The binder covers a patch of short helices and a proline-containing loop on a bacterial MIP18 family-like domain-containing protein. Every structure and binding outcome here is a computed prediction, and none comes from an experiment.

Target sequence: MPTKKQVETLLKTIPDPELGISVVDLGLIYGVTVAPKTGMVTILMTLTTIGCPLFHLIADPIKEAVGGLPGVKKVDVDLTFEPPWSVELMSREARIQLGFD

Starting antibody Fv: VH: QVQLVQSGAEVKKPGSSVKVSCKASGGTAEIVLYHWVRQAPGQGLEWIGRIIPEDGIINYNQKFKGRATITADKSTSTAYMELSSLRSEDTAVYYCARELILAGLQRIYWGQGTLVTVSS VL: QIQLTQSPSSLSASVGDRVTITCSASSSIYEVYWYQQKPGKAPKAWIYYTSRLASGVPSRFSGSGSGTDYTLTISSLQPEDFATYYCQQNYGYLWTFGGGTKVEIK

Predicted complex (target, then binder):
């Protein structure tokens, strides 16, 4: 089973399908839960806009990457807008690169 | 400036092993990955596997599982790939590719390649 | 495993020509990367994430595509552009390469 840190590292390698910037640097990841006894990994995430049709384009590569880690039996990627995404959730470097102040 | 310097060419007999090194210098990154890719004479590129040294995450192409061993030494910024039970069809140039991720953006740099010739 | 098919496998063109190379995936993917390789040299990253040019790549190069069909286009071929071009995808972690397209002087 992976550690929470190993999952978080892996998520930094997954780009957003429209921006090409990692989902972590965009501030889309709200939490990671690893359950070693069941082999379950749960990723709680958001999107930059409510109703964006791109969720599965982000979630599917996450499931593939995390599901490839030893001992993982199931990966859930859960969508929430509580709290709503805001630009302050982005890394400083990503804000500069995208032209936010 | 990012540089990747690989170990020198090798001539090996069938059934032996080879270990190729890739020493990296330069580049700023939050996450570093090393990939190994080979190219047989006149052929395309074939992915062998990767390592994320920070957390010890390793993935192999199923074709090479059991024969390839990828390792890294974070303190020297050096990745290694060992291929065992060599056959003539393993004759190829072996490349390391270093993936640097900073601010969510990736950059990929390639070493010069290492020719491994397997002949009886 | 996703297979990438490049077309054509080789082409001959003159300086100044518009060149288009295609990369077709066996099932829908999210992005491709392109590499340039000259004889006896290592590949160089050329286009990241379908359309983002690597540093130092001339603006005559462009990439586009979605789903299963992706292209690399050279708007006006230059002498230094004669090389083999490879597409690549990484669904999660597994790298898969196309077979390459060799661009030759006519």

Numbering runs sequentially along each chain, not by an antibody scheme. Binder residues are marked heavy or light, and each trial mutates the best design so far, called the template.

Trial 1, heavy I101L with light Y91N, ranks worse. In the template, heavy I101 rests against target T13 and light Y91 against target E64. Asparagine offers less packing surface than tyrosine, which may matter, but the variant has no reliable pose and either mutation could be responsible.

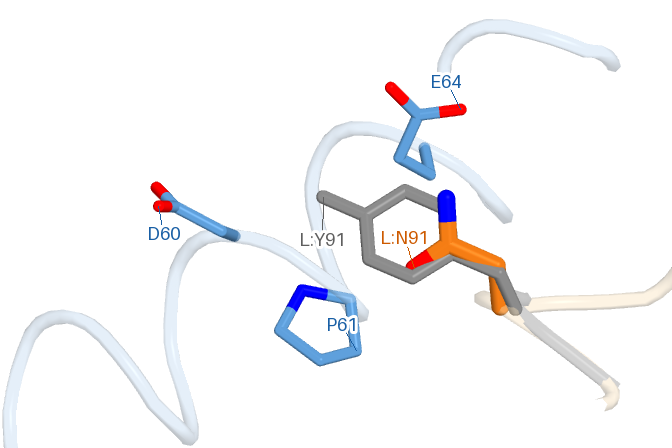
Light Y91N beside target D60, P61 and E64, with the old side chain gray, the new one orange and target residues blue. These views use one predicted model apiece and draw its polar contacts as dashes; the text counts only contacts that most of the models share.

In trial 2, heavy A103L and light Y93W lower predicted affinity. Heavy A103, in CDR-H3, sits against target E93, while light Y93 grazes target E64, A65 and G68. Both replacements are larger, so crowding is plausible, though the complex is too uncertain to show it.

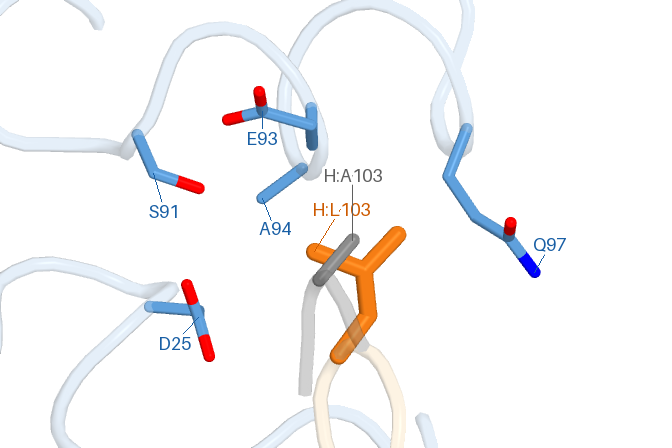
Heavy A103L near target D25, E93, A94 and Q97.

Trial 3 pairs heavy A103N with light R52H and ranks about the same, so the template stays. Asparagine keeps the contact with target E93. Light 52 remains peripheral, brushing target E18 and L19 instead of G20, which fits an unchanged ranking.

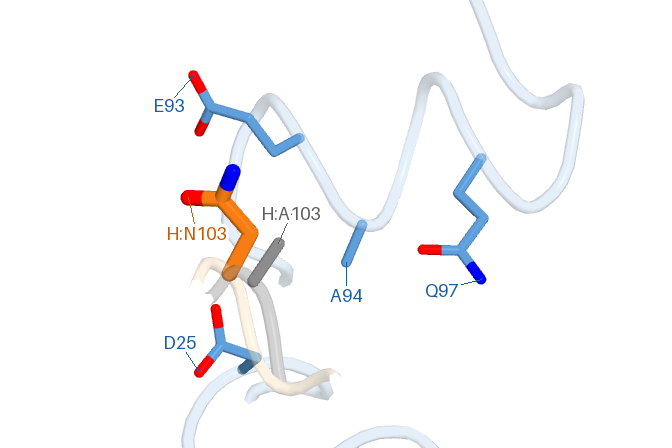
Heavy A103N with target D25, E93, A94 and Q97.

With heavy L105T and light G92K in trial 4, predicted affinity falls. Heavy L105 lies against target I21 and Q97, and light G92 skims target I14, P61, E64 and A65. Threonine may give up hydrophobic contact, or lysine may lack room, but there is no dependable pose to check.

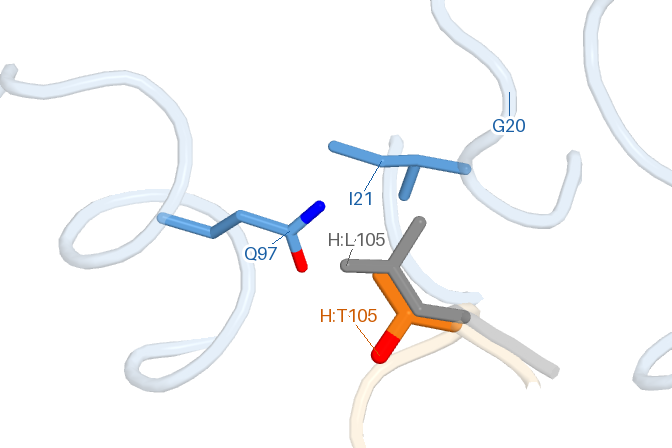
Heavy L105T beside target G20, I21 and Q97.

Trial 5, heavy R50T plus heavy G104Q, ranks worse. Heavy R50 only grazes target L10, whereas heavy G104 hydrogen bonds to target S22, backbone to backbone. A side chain could obstruct that close approach, although this variant cannot be placed with confidence.

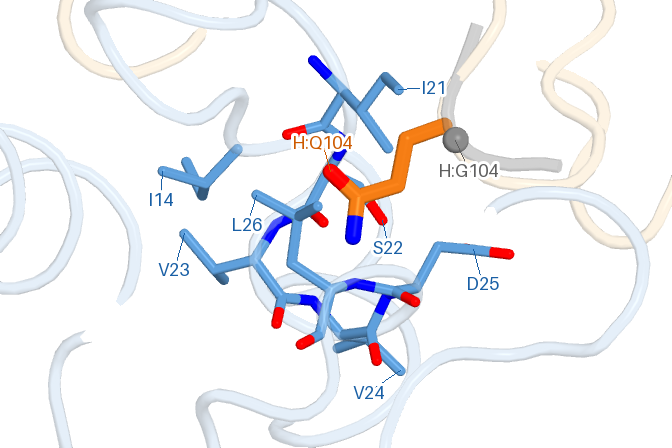
Heavy G104Q laid onto the template's pose, near target I21, S22 and D25.

Heavy I31V and heavy D55K, in trial 6, leave the ranking about level and are not kept. Heavy I31 originally packs against target K12, and heavy D55 forms a salt bridge with target K5 and hydrogen bonds with Q6 and T9. The variant docks differently, with the lysine against target L57 and the valine just reaching target E18 and L57. A similar rank therefore does not show that the original pose tolerates lysine.

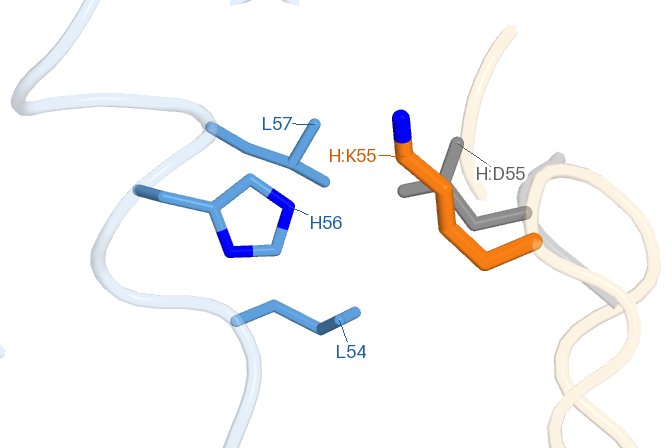
Heavy D55K near target L54, H56 and L57, with the old binder laid onto the new pose.

Trial 7 combines heavy A103S with light Y91R, and predicted affinity drops. The original residues contact target E93 and E64, respectively. Arginine might seem a natural partner for glutamate, but no trustworthy pose emerges to support a salt bridge, and losing the aromatic ring may be the cost.

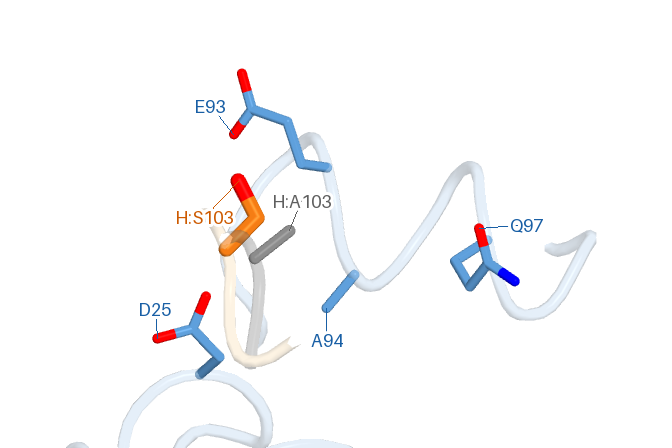
Heavy A103S near target D25, E93, A94 and Q97.

In trial 8, heavy A103Q with light Y49A ranks worse. Heavy A103 meets target E93, and light Y49 lies on the target loop at P15 and G20. Alanine would remove most of that ring's contact surface, a possible explanation given that the new contacts cannot be modelled reliably.

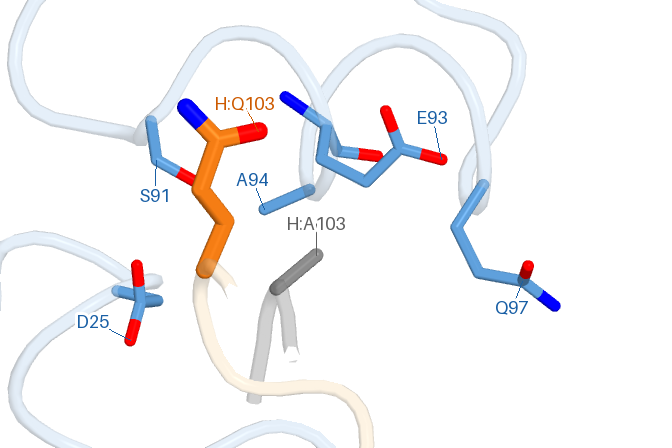
Heavy A103Q among target D25, S91, E93, A94 and Q97.

Trial 9 brings heavy A103S and heavy L105I, and predicted affinity rises, so both enter the template. Serine still meets target E93, and isoleucine still meets target I21 and Q97. Isoleucine's different branching may fit better, but the unchanged partners neither explain the gain nor tell us which mutation supplies it.

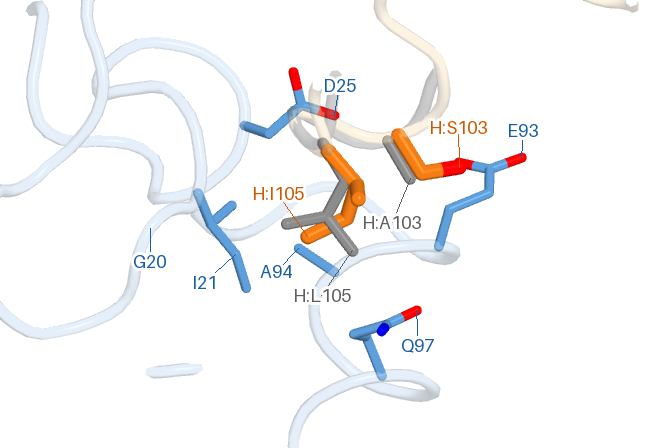
Heavy A103S and heavy L105I with target I21, E93 and Q97.

Trial 10, heavy D55L with light Y30D, ranks far worse. Leucine cannot reproduce the aspartate's salt bridge to target K5 or side-chain hydrogen bond to T9. Light Y30D puts a charge where a ring lay against nonpolar target L57 and P61. Both look like chemical mismatches, though no convincing pose is available to confirm either.

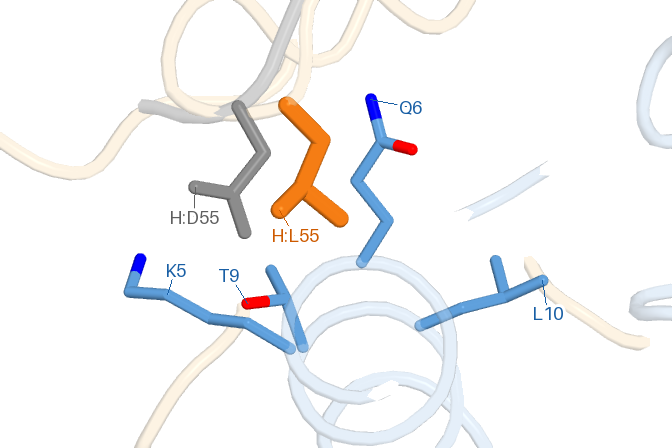
Heavy D55L laid onto the template's pose, beside target K5, Q6, T9 and L10.

Light E31G, alone in trial 11, ranks better and is carried forward. The glutamate only brushes target P15 and P17, and glycine makes no lasting contact. Elsewhere, heavy G104 gains a backbone hydrogen bond to target D25, while light Y93 loses its packing on target A65. The benefit may come from removing an unpaired negative charge beside a loop that also carries target D16 and E18.

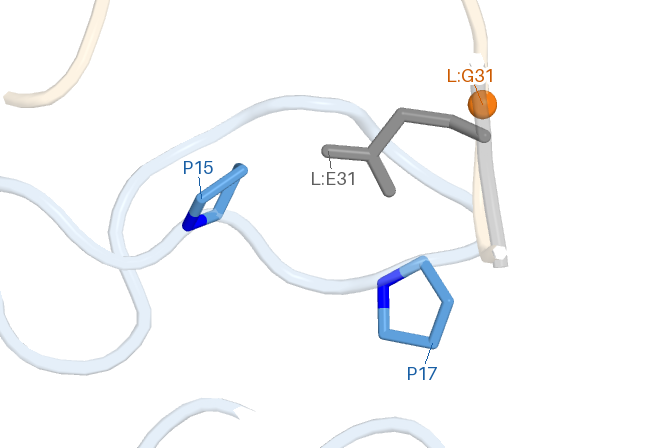
Light E31G beside target P15 and P17.

Trial 12 makes light Y49D, and predicted affinity falls sharply. The tyrosine spans target P15, D16, P17 and G20, whereas aspartate scarcely reaches G20. Light Y93 regains target A65, evidently without compensating. This single mutation suggests that the loop suits a broad aromatic face much better than a short acid.

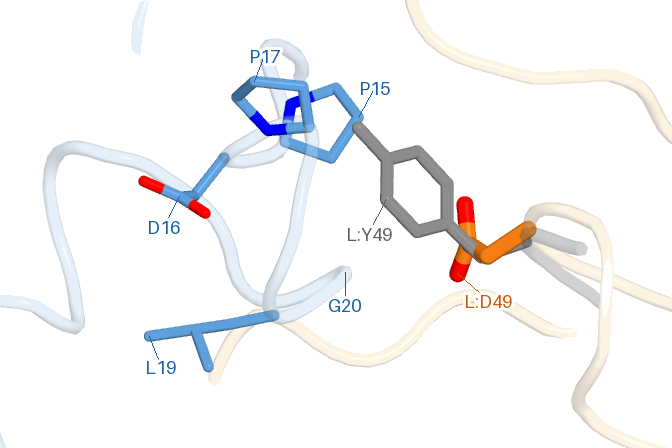
Light Y49D with target P15, D16, P17, L19 and G20.

In trial 13, heavy I57T and heavy I58A together rank worse. Heavy 57 keeps target L69 but loses Q6, and heavy 58 has no stable target contact either way. The salt bridges from heavy E54 and D55 to target K5 also disappear, along with the backbone hydrogen bond between heavy D55 and target Q6. The isoleucines may help hold CDR-H2 in position.

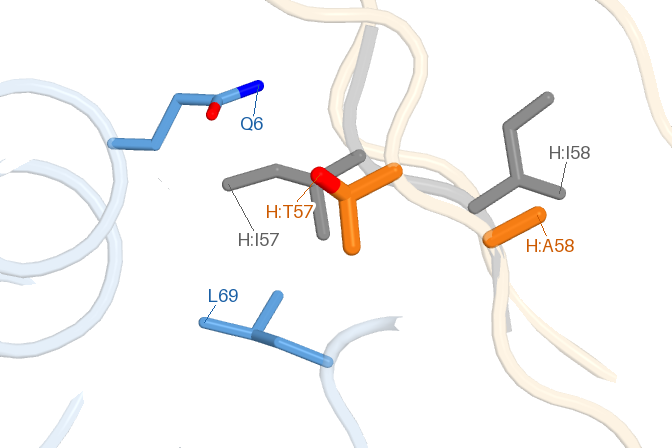
Heavy I57T and heavy I58A with target Q6 and L69.

Heavy G104L, in trial 14, ranks far worse. Leucine packs against target I21, D25, E93 and A94, but glycine's backbone hydrogen bonds to target S22 and D25 are gone. The pose shifts, breaking the salt bridges to target K5 while adding contacts such as a hydrogen bond from heavy R50 to target T13. Making room for leucine apparently costs more than the new contacts return.

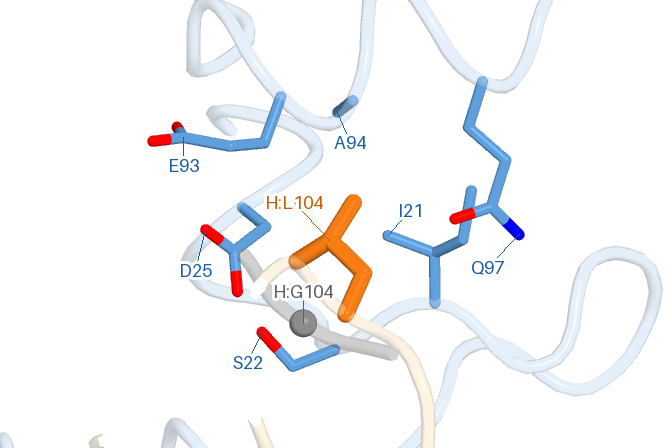
Heavy G104L among target I21, S22, D25, E93 and A94.

Trial 15 joins heavy S103A with light G31I, ranks better and becomes the template. The restored alanine keeps target E93, and isoleucine packs against target P15 and P17 where glycine offered nothing steady. Light Y49 gives up target D16 and P17 but hydrogen bonds to the backbone of G20. Light R52 bonds to the backbone of target L19, and light Y93 recovers target A65. Covering the prolines is a likely contributor, though neither mutation is tested alone.

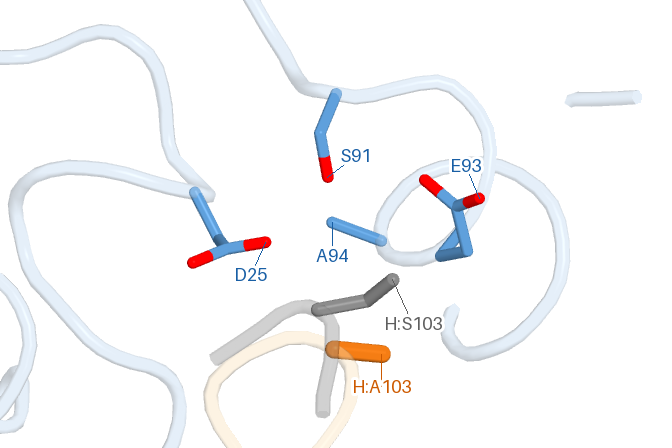
Heavy S103A near target D25, S91, E93 and A94.

With light I31Y in trial 16, predicted affinity falls. Tyrosine still contacts target P15 and P17, and light Y30 gains target L57, but light R52 loses its hydrogen bond to the target L19 backbone. The larger ring may disturb how the neighboring CDR meets the loop.

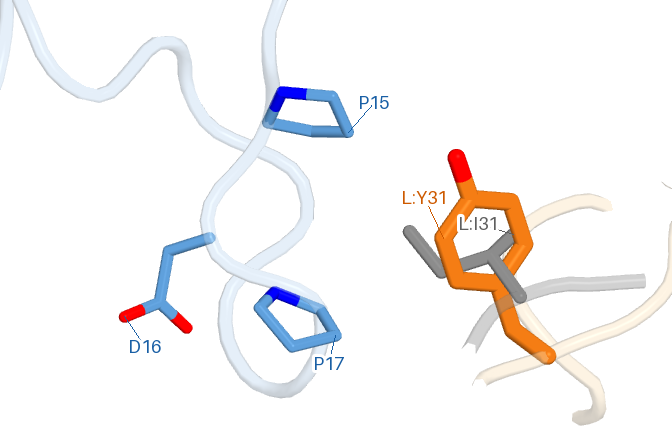
Light I31Y beside target P15, D16 and P17.

Trial 17, light R52L plus light G92M, ranks far worse. Leucine cannot donate arginine's hydrogen bond to target L19, and methionine adds bulk where glycine skims target I14, P61, E64 and A65. Either could hurt, and the modelled complex is too uncertain to separate them.

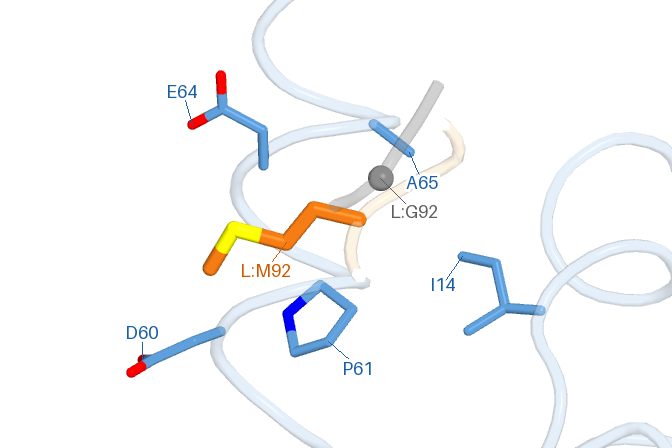
Light G92M among target I14, D60, P61, E64 and A65.

The best design overall comes from trial 15. It ranks far better than the start, has a confidently predicted interface, and differs only by heavy L105I and light E31I.

Final sequence: VH: QVQLVQSGAEVKKPGSSVKVSCKASGGTAEIVLYHWVRQAPGQGLEWIGRIIPEDGIINYNQKFKGRATITADKSTSTAYMELSSLRSEDTAVYYCARELILAGIQRIYWGQGTLVTVSS VL: QIQLTQSPSSLSASVGDRVTITCSASSSIYIVYWYQQKPGKAPKAWIYYTSRLASGVPSRFSGSGSGTDYTLTISSLQPEDFATYYCQQNYGYLWTFGGGTKVEIK

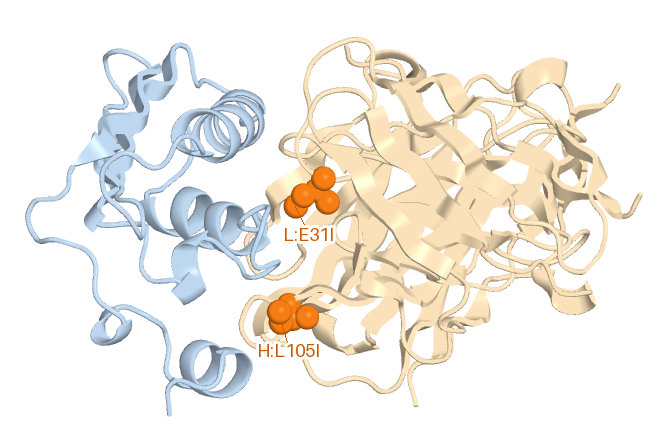
The final complex, with the target pale blue, the binder pale orange and side chains that differ from the start as orange spheres.

The predictions favor covering the target's P15 to G20 loop with an aromatic ring at light 49 and a medium-sized hydrophobic residue at light 31, where isoleucine outranks tyrosine. Acids fare poorly at both positions. Light R52 adds a hydrogen bond to the loop's backbone, while tyrosines at light 30, 91 and 93 line the target helix around P61 and E64.

On the heavy chain, they favor glycine at 104 for the backbone approach to target S22, flanked in the best design by a small residue at 103 and isoleucine at 105. Acidic heavy E54 and D55 pair with target K5, with heavy I57 packing alongside. Avoid bulk at heavy 104 and probably at light 92, and be wary of trimming the CDR-H2 isoleucines, although these last two cautions rest only on paired mutations.